Engineer: The target is the transcriptional repressor MprA from Pseudonocardiaceae.

Target sequence: MMTGAVAWLSPREQEIWRSCLHAQQTLHEALDQQLRRDAGIPHAYYHILVALSECDGRRTSMTKLAAEVGSSPSRLSHAVSRLEARGWVARRRDRRNRRVVLASLTDQGFAALAAAAPGHVREVRRMLFDRLSPEQLDALADVTSALDPRPGPS

Starting minibinder: GPFNFFAERFGLEDVTDSEAIEKLARYLANADDSVPDPDRIAAAIGLVMLLEEGGSKPTEEQKDKIRKAIEIARRYNLEISAERLEEFLREVEQ

Modelled complex:
Amino acid sequence: MMTGAVAWLSPREQEIWRSCLHAQQTLHEALDQQLRRDAGIPHAYYHILVALSECDGRRTSMTKLAAEVGSSPSRLSHAVSRLEARGWVARRRDRRNRRVVLASLTDQGFAALAAAAPGHVREVRRMLFDRLSPEQLDALADVTSALDPRPGPS
Amino acid sequence: GPFNFFAERFGLEDVTDSEAIEKLARYLANADDSVPDPDRIAAAIGLVMLLEEGGSKPTEEQKDKIRKAIEIARRYNLEISAERLEEFLREVEQ
Repeated sequence: MMTGAVAWLSPREQEIWRSCLHAQQTLHEALDQQLRRDAGIPHAYYHILVALSECDGRRTSMTKLAAEVGSSPSRLSHAVSRLEARGWVARRRDRRNRRVVLASLTDQGFAALAAAAPGHVREVRRMLFDRLSPEQLDALADVTSALDPRPGPS
Repeated sequence: GPFNFFAERFGLEDVTDSEAIEKLARYLANADDSVPDPDRIAAAIGLVMLLEEGGSKPTEEQKDKIRKAIEIARRYNLEISAERLEEFLREVEQ
């Protein structure tokens, strides 16, 4: 029997919930700190550079980019301004529809991505894949699939 | 996807560290020194990380290609990456 007036989670469920939040926060902070230390960029910038590198012509609209990286339009615009200041991304209006703003990955931005990627992949392995057994990885795949709110594979 | 960039470009999915060293070293050995391709930066950094973890020394050719990657990194104003590679070379050449 749960204690309190409106206790909808058991003590075990509360522990799982807290652990889930802490693990996610720990992973995110480690990946962000690794990128800042080794590449001089926050994880959010790395994600934007990767997304652009995978687009045809290394270019896409700001609207599509925001959806791809899971960012609000204002948060994305702020990050892209900072990337522009570094010369890594450029923005221009689409010649055929001037309401559309296109973001493009520059050669300098691609070089920054190329330099950052090896260390980042290694850190992802260290913080997640190297710490878990095959059985835990299978369970994680099942859990994330059950919880995944994303549209189909990107 | 967002996390596949490095492995996918160099064919490193599902390879051992030894196989990754071989692939990255071959990429660097075959690269045209007259072309400042940013992929050479990624390959050099990946190679250095794997050699350090395995306690292996680079060949003389690999050292030369790492030096070229340093030049390319600096051309792109990537000083942190350039210094990372330089520090490795200083340690193995001492």

Analyst: However plausible, the structures and binding effects described here are computed, not measured.

Engineer: Does the binder mutant I45A/S81M outperform our reference, the starting design?

Analyst: No, it is predicted to underperform badly. Binder I45, in helix 3, rests on target A115 and P118, whereas alanine only grazes A115. Binder M81, in helix 5, gains packing against that same A115, apparently too little to compensate.

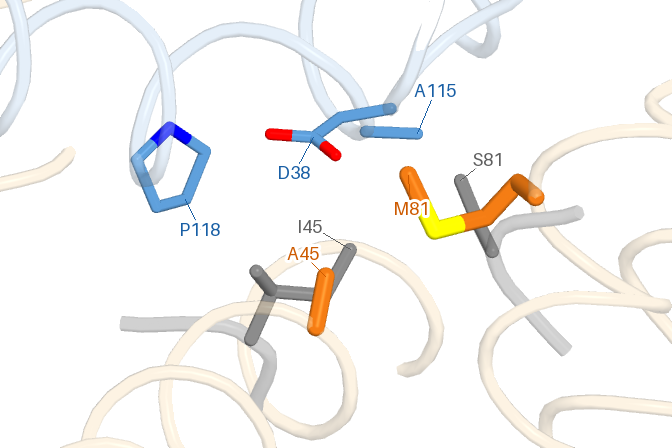
I45A/S81M near target D38, A115 and P118, with old side chains gray, new ones orange and target residues blue. Dashes in these pictures mark polar contacts in a single prediction; the discussion ignores those that don't recur across predictions.

Engineer: Could G46S/L78S boost binding?

Analyst: No, it likely reduces binding sharply, and no reliable complex is predicted. In the reference, binder G46 skims target P118, and the binder's loop residue L78 covers target A111 and A112. Serine may crowd the first spot or cover the second poorly.

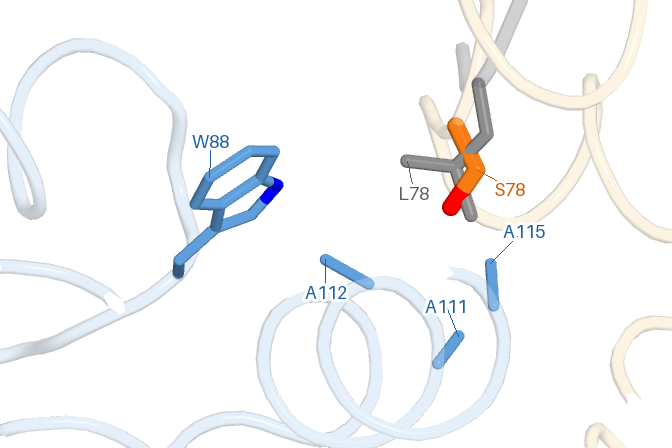
L78S beside target W88, A111, A112 and A115.

Engineer: Does I45Y/I80L make the binder stickier?

Analyst: No, far less sticky in the prediction, with no dependable pose. Tyrosine may fit poorly against target A115 and P118, while leucine reshapes the helix 5 side chain that meets target D38. Their effects cannot be separated.

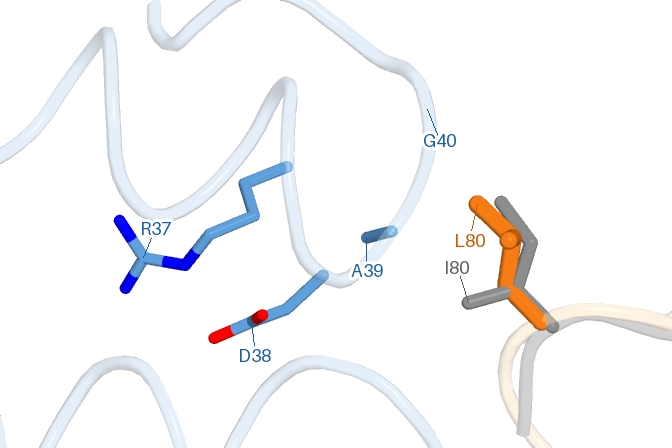
I80L beside target R37, D38, A39 and G40.

Engineer: Compared with the reference, has A42Y/Y76E improved binding?

Analyst: No, predicted binding has declined steeply, and the placement is uncertain. Binder A42, in helix 3, sits against target A114 and P118, probably leaving little room for a ring. In helix 4, glutamate replaces an aromatic side chain lying over target D107, Q108 and A111, and might repel that aspartate.

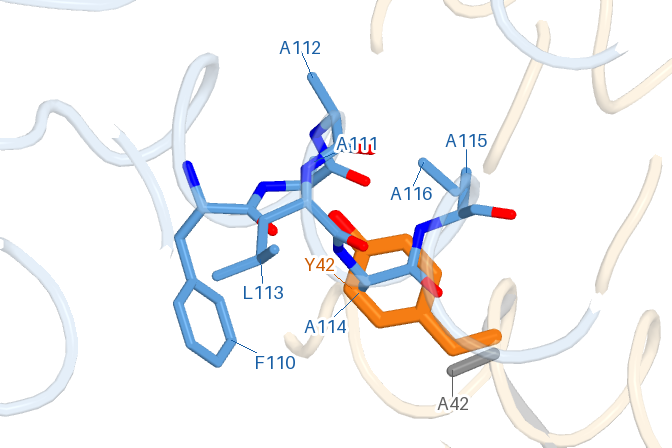
A42Y laid onto the reference pose, with target residues F110 through A116.

Engineer: Where does F5L/L50W stand relative to the reference?

Analyst: Behind it, as modelled. Binder F5, in helix 1, spans target F110, L113 and A117, but leucine keeps only L113. Binder L50 brushes target R122, and tryptophan finds no lasting contact. Reduced nonpolar coverage may contribute, as may binder R84 approaching the similarly charged target R122.

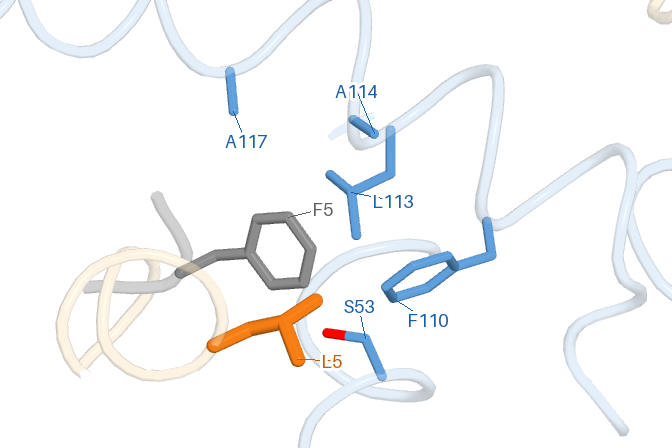
F5L beside target F110, L113 and A117.

Engineer: Is it correct that A42G/L78P outperforms the reference?

Analyst: No, it is expected to underperform severely, and no convincing pose emerges. Glycine removes the methyl group facing target A114 and may loosen helix 3. Proline could distort the loop over target A111 and A112.

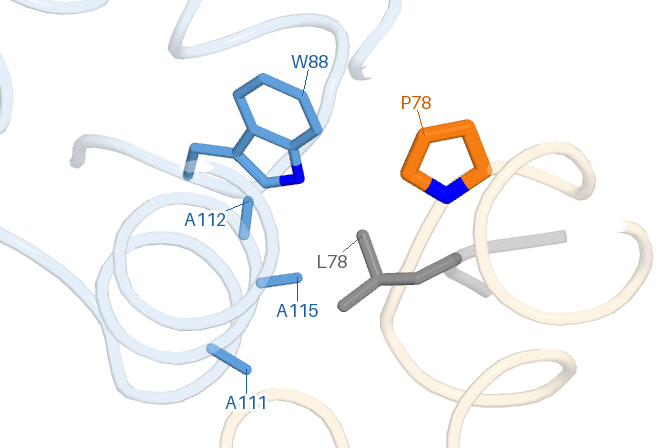
L78P beside target W88, A111 and A112.

Engineer: Could P2I/V35T strengthen binding?

Analyst: Yes, it is predicted to, and this mutant becomes the reference. Binder I2, in helix 1, meets target V50 just as proline does, and loop position 35 has no stable target contact either way. Elsewhere, binder E53 gains a salt bridge to target R126, while binder I80 loses its packing on target D38. Contacts at the mutated sites do not explain the gain.

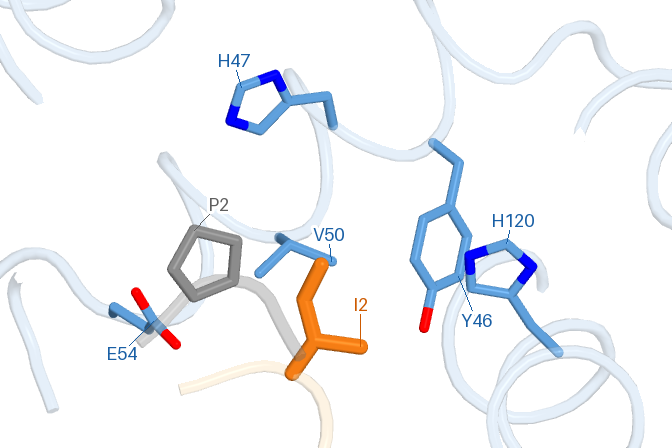
P2I beside target Y46, V50 and E54.

Engineer: Does E53Q/L78E make this new reference stickier?

Analyst: No, much less sticky by prediction, without a trustworthy pose. Binder E53, in helix 3, pairs with target R122 and R126, and glutamine lacks the charge for those bridges. L78E meanwhile puts a charge where leucine covers target alanines.

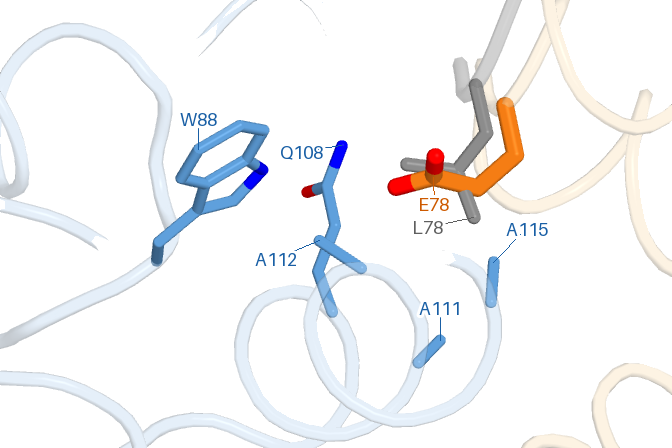
L78E beside target W88, Q108, A111 and A112.

Engineer: Has binding improved with I45Y/S81N?

Analyst: No, computed binding has declined greatly. Binder Y45 keeps target P118 but loses A115, which binder N81 now contacts. Binder F6 and M49 both leave target P118, and the bridge to target R126 disappears, suggesting that the ring disturbs neighbouring packing.

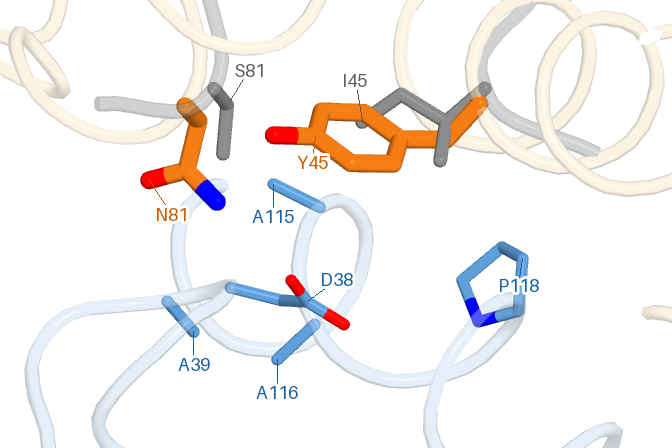
I45Y/S81N beside target D38, A115 and P118.

Engineer: Where does R9E/A42S stand?

Analyst: About level in predicted binding, so it is not carried forward. Binder position 9, in helix 1, loses its contact with target F110. Binder S42 stays against target A114 and adds a hydrogen bond to its backbone. The changes may each be minor, or they may cancel.

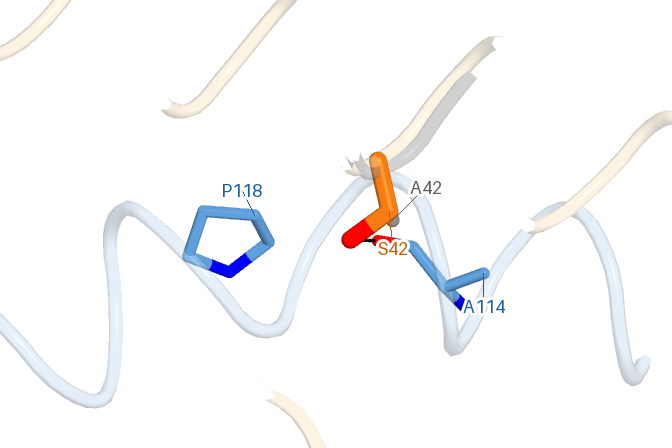
A42S beside target A114 and P118.

Engineer: Does I41R/E53R outperform the reference?

Analyst: No, it underperforms heavily in the prediction, with no settled pose. Binder I41, in helix 3, lies on target A115, a poor partner for a charge. E53R places a positive group where target R122 and R126 would probably repel it.

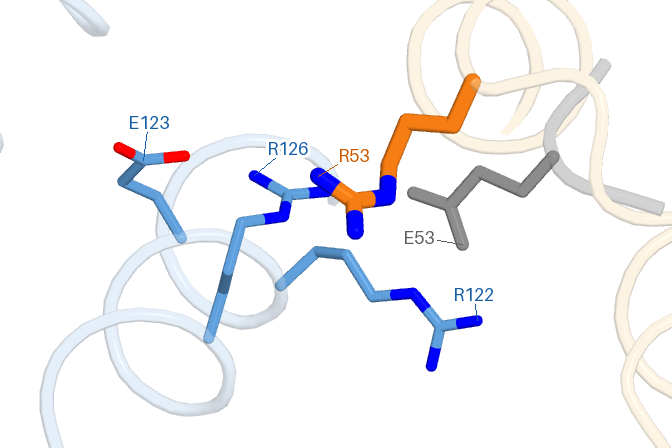
E53R laid onto the reference pose, with target R122, E123 and R126.

Engineer: Could F6M/S81R boost binding?

Analyst: No, it is expected to reduce it. In helix 1, methionine retains phenylalanine's contacts with target A117 and P118, and binder R81 forms a salt bridge with target D38. However, binder E53 loses target R126 and binder I80 loses target A39, which may outweigh the new pairing.

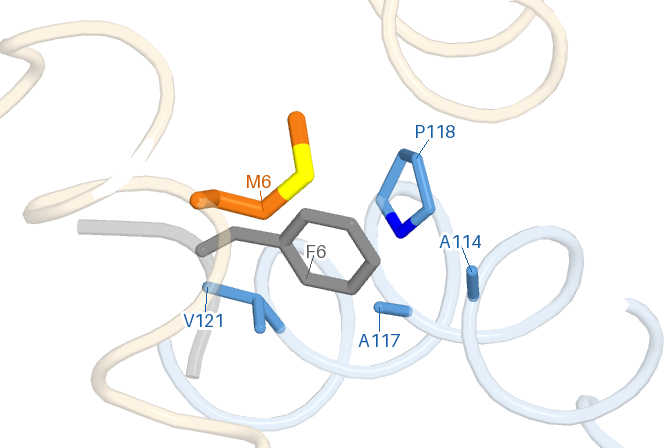
F6M beside target A114, A117, P118 and V121.

Engineer: Does F3L/A42L make the binder stickier?

Analyst: No, far less sticky as modelled. Binder position 3, in helix 1, moves from target V124 to A117 and V121, while binder L42 reaches target P118 as well as A114. Salt bridges from binder D17 to target R122 and binder E53 to target R126 vanish, and binder R84 nears target R122. Extra bulk at position 42 may shift the binder unfavorably.

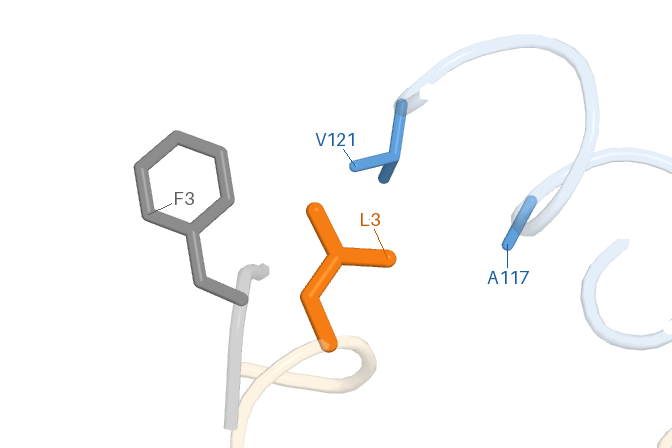
F3L with target A117 and V121, the old binder laid onto the new pose.

Engineer: Has I41Q/L78R improved binding over the reference?

Analyst: No, predicted binding has fallen a long way, leaving no credible pose. Both mutations put polar groups where nonpolar side chains cover target A111, A112 and A115, whose methyl groups offer no hydrogen bonds in return.

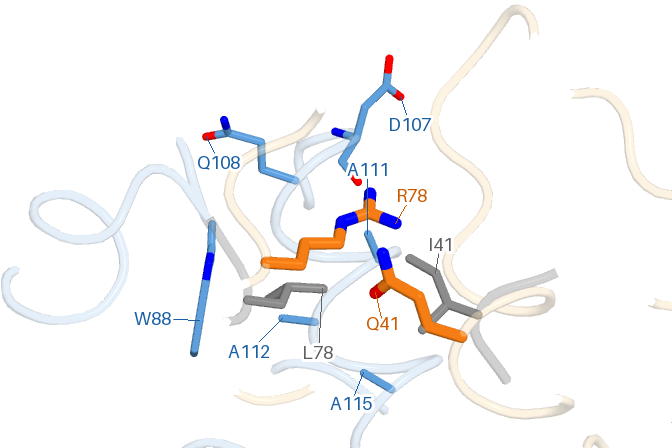
I41Q/L78R laid onto the reference pose, with target W88, A111, A112 and A115.

Engineer: Where does L78T/S81N stand against the reference?

Analyst: Far behind in the prediction, with its placement unresolved. Threonine is shorter and more polar than leucine, so it probably covers target A111 and A112 poorly. Binder S81 only grazes target D38 and A115, though its replacement could also matter.

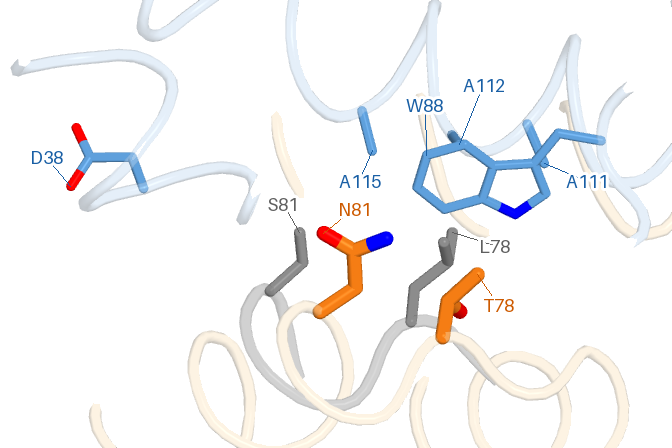
L78T/S81N beside target D38, A111, A112 and A115.

Engineer: Is it correct that E53R/L78R outperforms the reference?

Analyst: No, it is predicted to underperform by a wide margin. There is no reliable pose to inspect, but the pair plausibly sacrifices both the attraction to target R122 and R126 and the nonpolar cover over target A111 and A112.

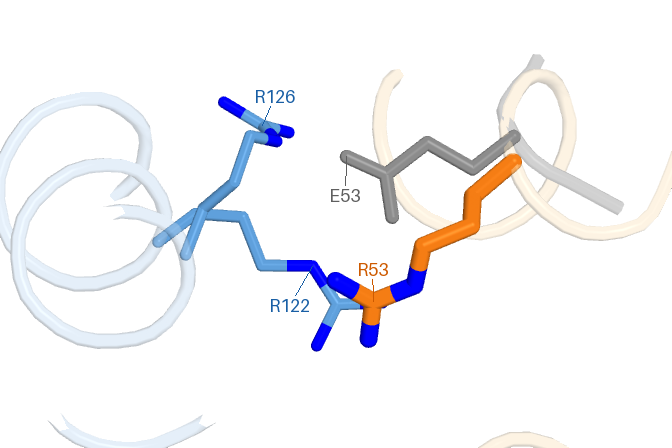
E53R laid onto the reference pose, with target R122 and R126.

Engineer: Could I45L/E53D boost binding?

Analyst: No, modelled binding weakens. Binder L45 keeps target A115 but loses P118, as does binder F6 lose that proline contact. The shorter binder D53 still pairs with target R122 but no longer with R126. Shape and reach seem to matter even when the chemistry is conserved.

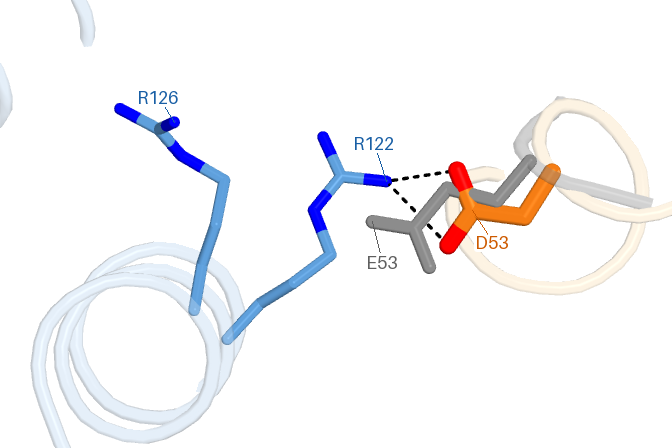
E53D beside target R122 and R126.

Engineer: Does I45V/I80R make the binder stickier?

Analyst: Yes, stickier by prediction, and it becomes the reference. Binder V45 gives up target A115 but holds P118. Binder R80 keeps isoleucine's contact with target A39, adds G40 and hydrogen-bonds to the backbone of target R37. Binder L50 gains target R122 and binder L78 gains target W88, although binder M49 leaves target P118 and R122. Arginine's reach may help, but neither mutation is tested alone.

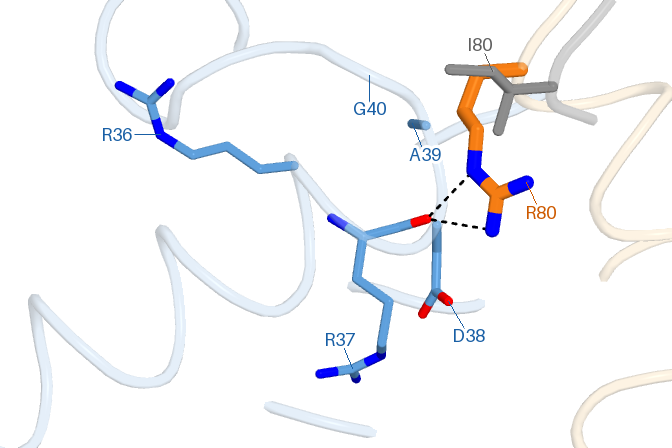
I80R beside target R37, D38, A39 and G40.

Engineer: Which design is best overall?

Analyst: The one carrying P2I/V35T/I45V/I80R, which is predicted to bind far better than the start and has a confidently modelled interface.

Final sequence: GIFNFFAERFGLEDVTDSEAIEKLARYLANADDSTPDPDRIAAAVGLVMLLEEGGSKPTEEQKDKIRKAIEIARRYNLERSAERLEEFLREVEQ

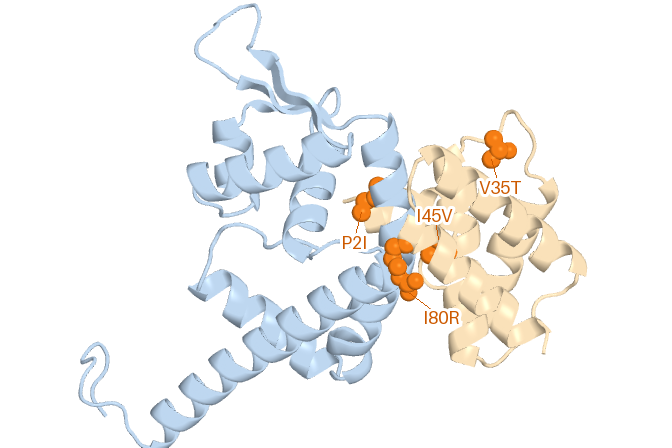
The final complex, with the target pale blue, the binder pale orange and side chains that differ from the start as orange spheres.

Engineer: What does this target want from a binder?

Analyst: The predictions favor close nonpolar packing along the target helix from F110 to P118, supplied by binder I2, F5, P38, I41, A42, V45, Y76 and L78. They favor leucine at binder position 78, a small alanine or serine at 42, and a beta-branched valine or isoleucine at 45 that holds target P118.

Around that core, they favor complementary polar groups: binder D17 and E53 against target R122, binder R84 against target D38, and binder R80 reaching the backbone of target R37.

Because the mutations come in pairs, lessons about single positions remain inferences. Still, the predictions argue against polar residues or proline at binder position 78, polar residues at 41, bulk at 42, alanine or tyrosine at 45, and removing or reversing the negative charge at 53.